The binder covers a surface of a DUF1436 domain-containing protein from Bacillota, where exposed strands and neighbouring loops and helices present aromatic, aliphatic and charged side chains. The binder is a 70-residue miniprotein. All structures and binding effects here are computed, not measured.

Target: MEVVIIMGLFDKFKRKIPPMVQVFYNQDFGFLIVPNAVEKTMGCHISIEPTEKVMPDCSSDDLGNAVIRAIKIAKKIPKVDEKALSNYWKQTKYKGYIAFSRHFQAISIRVIGNELKIKRWVTDNKGYVPASDEEAQIISMKITDYELGLFIKRMFNIED

Starting binder: SKVIEVLKAIGTGQEEQVPEENLDILKEAKKILKGVNVKYDDGHPILMNITLKQLKKLVKFVKKVRKEEQ

Structure prediction before any mutation:
């Protein structure tokens, strides 16, 4: 009992919302790399600018570099009120988010300590649904930008 | 918080499991979040396409509900 009570209060003060980046891919369009901010009242993730577009035929190095830039933005935990919210899907030909989600593969990348937790997001006709934690891939942040880009391409079933 | 639990219910498609005492909270949250793709992942809501105007309204609503819980 006393351990549970102490753990509950302690967890509340020690919990940190892991920074998150989303990557969307379509073979005709390329990649959209979207850093997220955290709205602190609710602890929710919000897509923010700058959102980078990377060409579909990019090198793994270029892709990895862009993702690392987005991770650095997300790790600063920018205030939502100070950043423009991103309407990244509007860069595409798709009229709405549901249509966008049917045509772009997606992953999420969370920073947990010195590791990246990477999950696929799939569609169920109502938008994206994240894969379970058991399906998440854990990789070290000590990898090179090239290695990160290559890993992400493999997650999207892209041959480099 | 009651609003976070409601956001979880929306994001997981389990709105029918929201307690009757929180149905007013659910109704107001859905009104604010009209057109927003709400998901829940790793213990946190993700508001995929929320506008700044909607986000400010939601934050204000959360603070109001938390004050009433005191």
């Amino acid at each position: 009992m006393e351990v549970v009570i102490i753990m509950g209060l302690f967890d509340k003060f020690k919990r940190k919302i892991p920074p998150m980046v989303q990557v969307f891919y379509n073979q005709d369009f390329g990649f959209l790399i979207v850093p997220n901010a955290v709205e602190k009242t609710m602890g929710c993730h919000i897509s923010i600018e700058p959102t980078e577009k990377v060409m579909p035929d990019c090198s793994s190095d270029d892709l990895g570099n862009a993702v690392i830039r987005a991770i650095k933005i997300a790790k600063k935990i920018p205030k939502v009120d100070e950043k423009a919210l991103s309407n990244y899907w509007k860069q595409t030909k798709y009229k709405g988010y549901i249509a966008f989600s049917r045509h772009f593969q997606a992953i999420s990348i969370r920073v947990i300590g010195n590791e990246l937790k990477i999950k696929r997001w799939v569609t169920d006709n109502k938008g994206y649904v994240p894969a379970s934690d058991e399906e998440a891939q854990i990789i070290s942040m000590k990898i090179t930008d090239y290695e990160l880009g290559l890993f992400i391409k493999r997650m999207f079933n892209i041959e480099d | 918080s009651k609003v976070i639990e409601v956001l979880k219910a929306i994001g997981t498609g389990q709105e029918e499991q929201v307690p009757e005492e929180n149905l007013d909270i659910l109704k107001e949250a859905k009104k604010i979040l009209k057109g927003v793709n709400v998901k829940y992942d790793d213990g946190h809501p993700i508001l995929m396409n929320i506008t700044l105007k909607q986000l400010k309204k939601l934050v204000k609503f959360v603070k109001k509900v938390r004050k009433e819980e005191q």

Each design changes the binder and is compared with the parent sequence, the best so far.

## Design 1: P45H

Q: Binder Pro45 rests on target Cys44 and pairs backbones with target His45. Would P45H be preferred over the parent sequence?

A: No, the parent is predicted to bind better. The binder shifts, and histidine meets target Gly8, Phe10 and Arg110 instead. A polar side chain probably suits the spot beside Cys44 poorly.

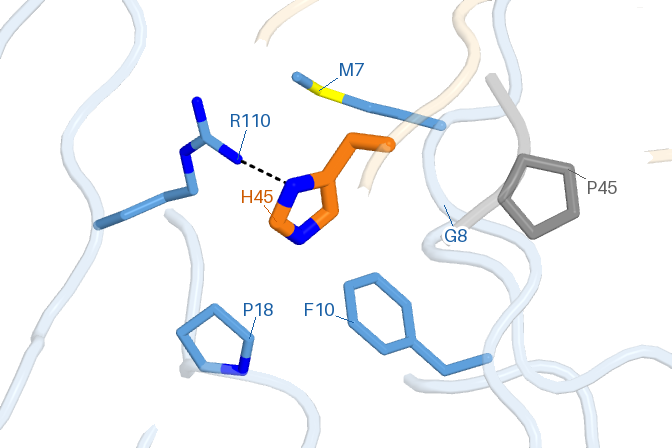
P45H near target Gly8, Phe10 and Arg110, with the old binder overlaid on the new pose: old side chain gray, new orange, target residues blue. Only one of the repeated predictions is pictured each time, with dashes for its possible hydrogen bonds; the text goes by what most predictions agree on, which may be fewer bonds.

## Design 2: D41E

Q: Binder Asp41 forms salt bridges with target Arg110 and Lys119. How does D41E change binding?

A: It erodes predicted binding. Glutamate keeps both bridges and adds hydrogen bonds to target Ser108 and Trp121, so the contacts leave the loss unexplained.

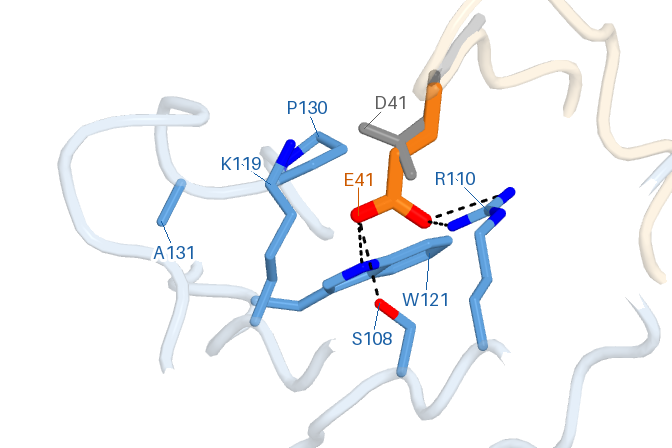
D41E with target Ser108, Arg110, Lys119 and Trp121.

## Design 3: D41Y/V62Q

Q: Binder Asp41 pairs with target Arg110 and Lys119, while binder Val62 touches target Thr41 and Met42. How does D41Y/V62Q bind?

A: More weakly than the parent, by prediction. Glutamine keeps valine's neighbours, but tyrosine cannot form the salt bridges. That is a plausible cost, though either change could contribute.

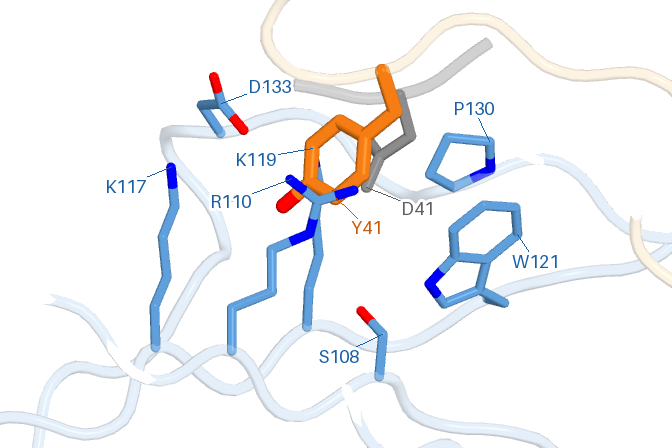
D41Y with target Arg110, Lys119 and Trp121.

## Design 4: N49I

Q: Binder Asn49, in a loop, lies against target Trp89 and Tyr97. Does N49I reduce affinity?

A: Yes, predicted affinity falls. Isoleucine touches the same rings, so the added hydrophobicity apparently buys nothing here.

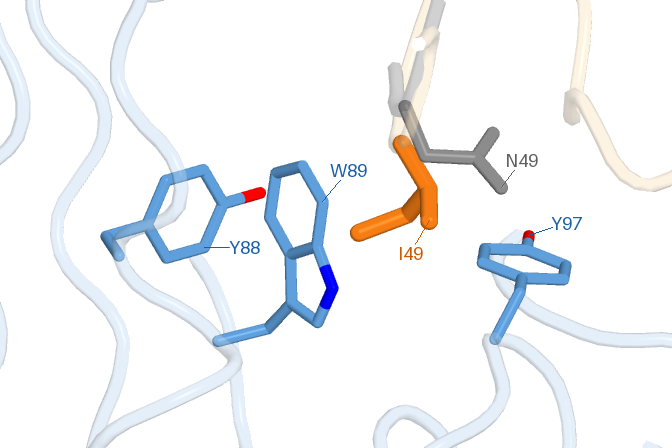
N49I with target Trp89 and Tyr97.

## Design 5: R66K

Q: Binder Arg66 hydrogen-bonds to the backbone of target Thr41. Is R66K tighter, looser or the same?

A: About the same in the model, so the parent stays. Lysine only grazes Thr41, suggesting that the hydrogen bond contributes little.

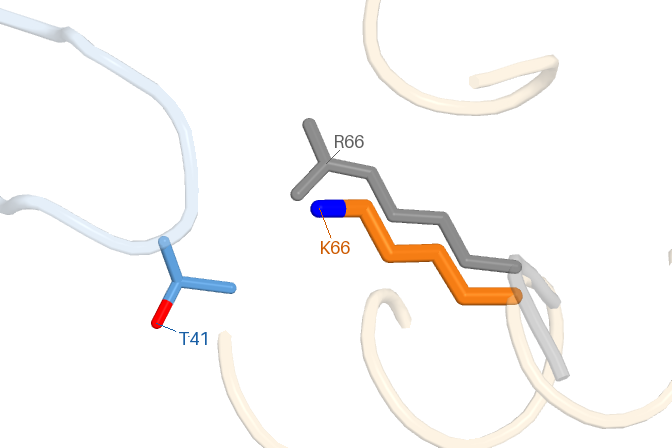
R66K with target Thr41.

## Design 6: K63L

Q: Binder Lys63, on the third helix, contacts target Thr41. Would K63L be preferred?

A: Yes, it is predicted to bind better and is carried forward. Leucine touches the same threonine, perhaps covering its methyl group without bringing a charge into the contact.

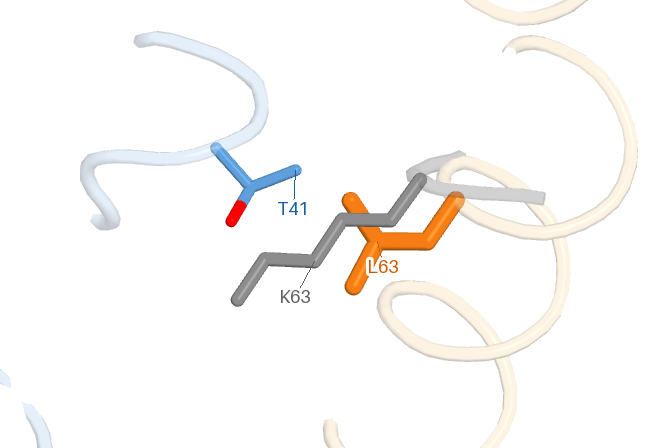
K63L with target Thr41.

## Design 7: N49L

Q: Binder Asn49 sits against target Trp89 and Tyr97. What does N49L do to binding?

A: It erodes computed binding. Leucine keeps both contacts, but binder Asn37 trades its hydrogen bond to the target Tyr128 backbone for one to Tyr97. As with isoleucine, a hydrophobic residue may suit this loop less than asparagine.

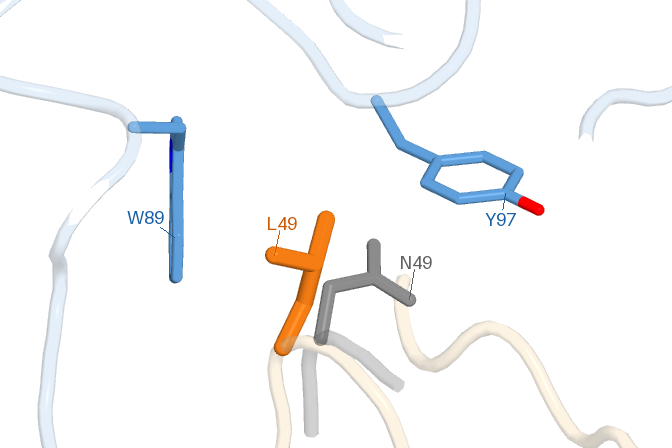
N49L with target Trp89 and Tyr97.

## Design 8: N37D/L52P

Q: Binder Asn37 touches target Tyr97 and Gly127 and hydrogen-bonds to the Tyr128 backbone; binder Leu52 touches target Leu85. How does N37D/L52P bind?

A: It is predicted to bind more tightly, and both changes join the parent sequence. Aspartate hydrogen-bonds to both tyrosines, while proline stays on Leu85, joined by binder Ile50. Either the added bond or the packing could explain the gain.

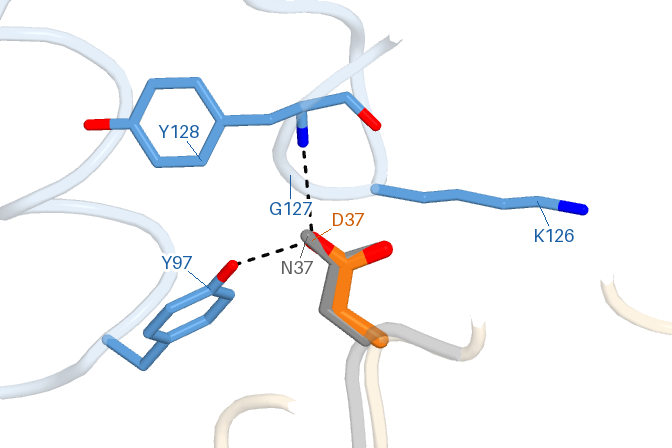
N37D with target Tyr97, Gly127 and Tyr128.

## Design 9: I46Y

Q: Binder Ile46 nestles among target Met20, His45 and Trp121. Does I46Y reduce affinity?

A: Yes, modelled affinity decreases. Tyrosine keeps those neighbours and hydrogen-bonds to target Arg110, which loses its salt bridge to binder Asp41. The long side chain may disturb that pairing.

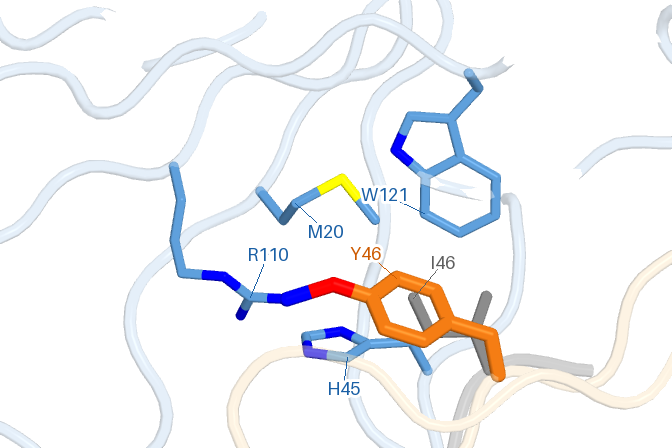
I46Y with target Met20, His45, Arg110 and Trp121.

## Design 10: P45N

Q: Binder Pro45 lies on target Cys44, backbone-bonded to target His45. Is P45N tighter, looser or the same?

A: Far looser, by prediction. The binder adopts a different pose, with asparagine just brushing target Met7, Gly8, Leu9 and Arg110. Again, a polar residue here seems to undermine the strand pairing.

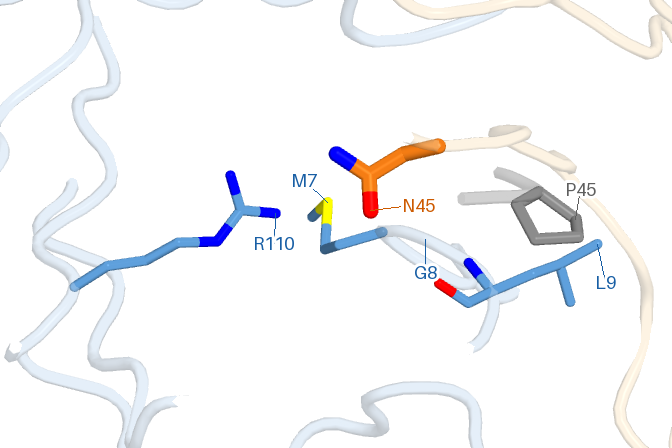
P45N with target Met7, Gly8, Leu9 and Arg110, the old binder overlaid on the new pose.

## Design 11: N49F/L55W

Q: Binder Asn49 touches target Tyr97, and binder Leu55 touches target Ile46, Glu82 and Leu85. Would N49F/L55W be preferred?

A: No, the parent is expected to bind better. Phenylalanine adds target Asn87 and Trp89, and tryptophan adds Glu39, Val80 and Asp81. Broader contact does not ensure a better fit, and the cost cannot be assigned to one change.

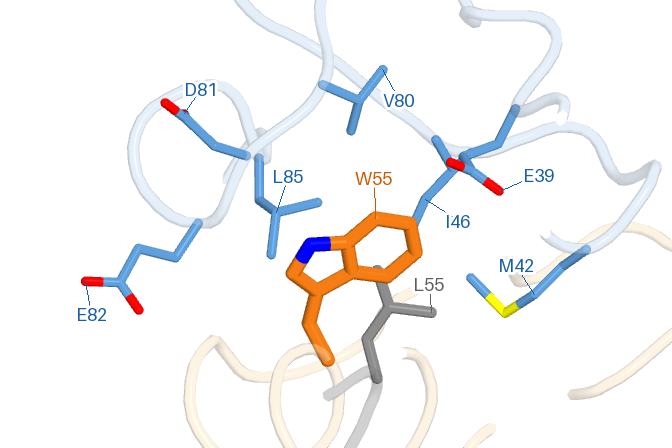
L55W with target Glu39, Ile46, Val80, Glu82 and Leu85.

## Design 12: L7G

Q: Binder Leu7, in the first helix, only skims target Cys44. How does L7G change binding?

A: It erodes predicted binding. Glycine makes no lasting contact, the pose shifts, and binder Ile4 leaves target Met42. Leucine probably supports the binder's own fold, whereas glycine tends to destabilize helices.

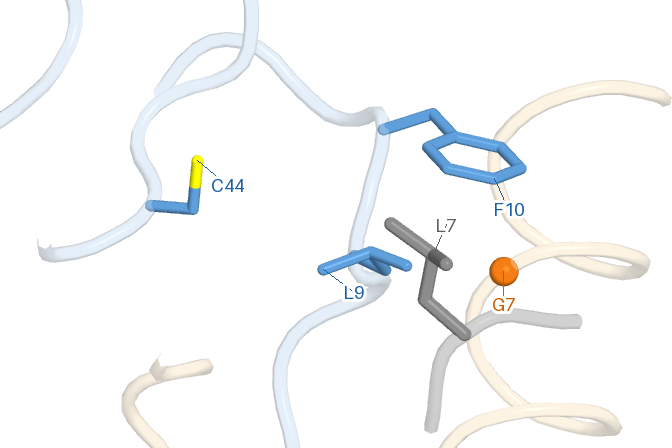
L7G with target Leu9, Phe10 and Cys44.

## Design 13: P52V

Q: Binder Pro52 rests on target Leu85. How does P52V bind?

A: Much as the parent does in the model, so proline stays. Valine touches target Glu82 as well as Leu85. Either small nonpolar residue seems adequate.

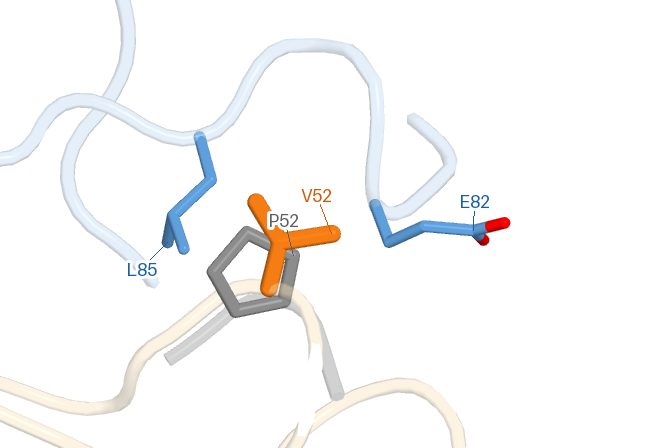
P52V with target Glu82 and Leu85.

## Design 14: D41Y/D42L

Q: Binder Asp41 and Asp42 form salt bridges with target Arg110 and Lys119, and Asp42 also with Lys117. Does D41Y/D42L reduce affinity?

A: Yes, predicted affinity drops sharply. Both replacements still touch Arg110, but all these bridges vanish. The positive patch probably needs acidic partners.

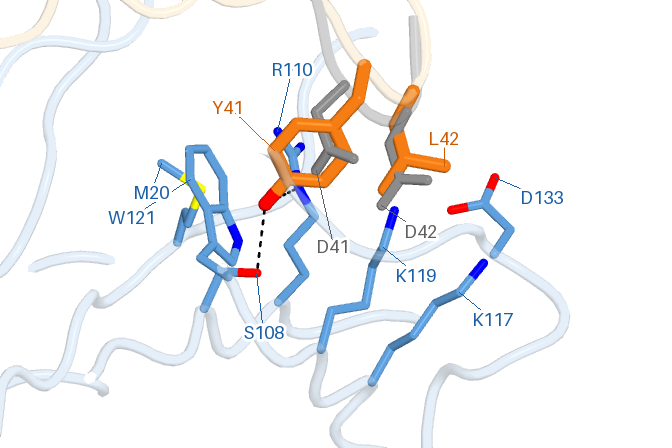
D41Y/D42L with target Arg110, Lys117 and Lys119.

## Design 15: L47A/N49S

Q: Binder Leu47 covers target Cys44 and pairs backbones with His45; binder Asn49 touches target Tyr97. Is L47A/N49S tighter, looser or the same?

A: Far looser in the prediction. Serine still touches Tyr97, and alanine keeps the backbone pairing but no longer reaches Cys44. Lost hydrophobic cover is a likely cause, though neither change is tested alone.

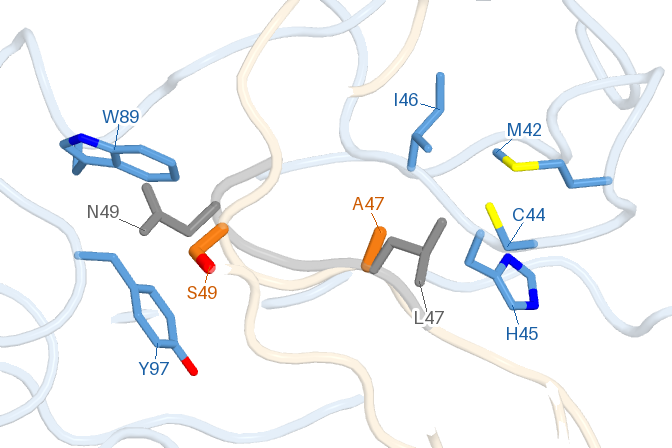
L47A/N49S with target Cys44, His45 and Tyr97.

## Design 16: K39R/I46H

Q: Binder Lys39 contacts target Trp121 and Tyr128, and binder Ile46 contacts target Met20, His45 and Trp121. Would K39R/I46H be preferred?

A: No, predicted binding is about equal, and the parent stays. Arginine gains a salt bridge with target Asp124 but approaches positive Lys126. Histidine hydrogen-bonds to target Arg110, while binder Asp41 loses its backbone bond there. Gains and losses may cancel.

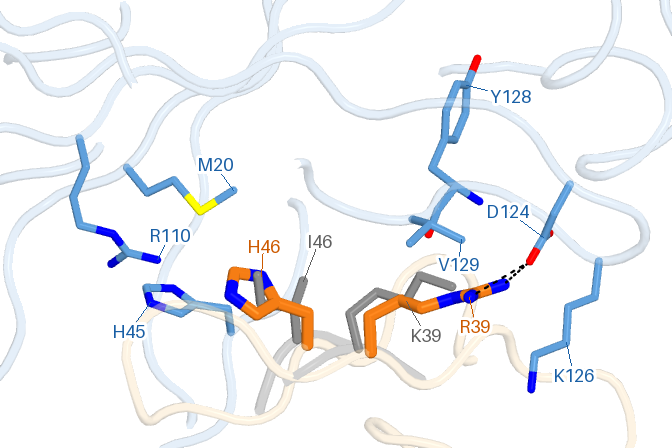
K39R/I46H with target Met20, Arg110, Asp124, Lys126 and Tyr128.

## Design 17: P45L

Q: Binder Pro45 contacts target Cys44 and the His45 backbone. What does P45L do to binding?

A: It boosts predicted binding and is carried forward. Leucine preserves both interactions, and binder His44 now touches target Pro18. Unlike histidine or asparagine, it keeps this position nonpolar, and it may suit a strand better than proline.

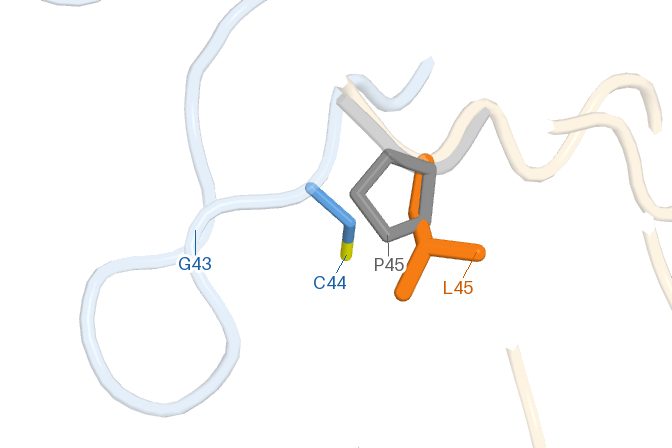
P45L with target Gly43 and Cys44.

## Design 18: I46N/L55S

Q: Binder Ile46 touches target Met20, His45 and Trp121, and binder Leu55 touches target Leu85. How does I46N/L55S bind?

A: More weakly than the parent in the model. Asparagine retains only Trp121, and serine leaves Leu85. Both changes remove nonpolar packing, so either could be responsible.

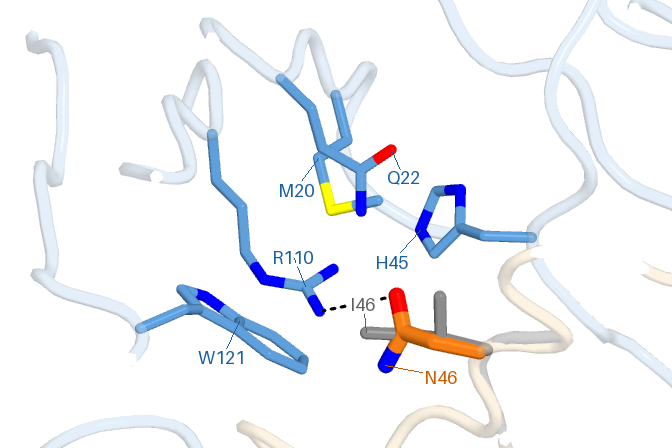
I46N with target Met20, His45 and Trp121.

## What this target wants

The best design is Design 17, carrying N37D/P45L/L52P/K63L, and it is predicted to bind far better than the starting binder.

Final binder: SKVIEVLKAIGTGQEEQVPEENLDILKEAKKILKGVDVKYDDGHLILMNITPKQLKKLVKFVLKVRKEEQ

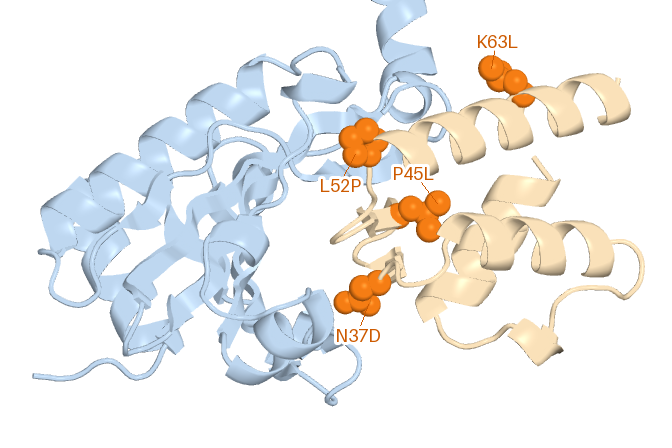
The final complex, with the target pale blue, the binder pale orange and side chains that differ from the start as orange spheres.

The predictions favor a binder strand paired with target His45, with leucines at binder positions 45 and 47 covering target Cys44. Isoleucine at binder position 46 suits target Met20 and Trp121, although histidine is tolerated alongside K39R. Aspartates at binder positions 41 and 42 complement target Arg110, Lys117 and Lys119.

Around this core, they favor binder Asn49 beside target Tyr97, binder Leu63 on target Thr41, and binder Asp37 combined with proline or valine at 52. Binder position 66 accepts arginine or lysine.

They disfavor polar residues at binder position 45, glutamate at 41, loss of the acidic pair, tyrosine at 46, large hydrophobic residues at 49 and glycine at 7. Paired changes that shrink binder Leu47 or Leu55 also weaken predicted binding.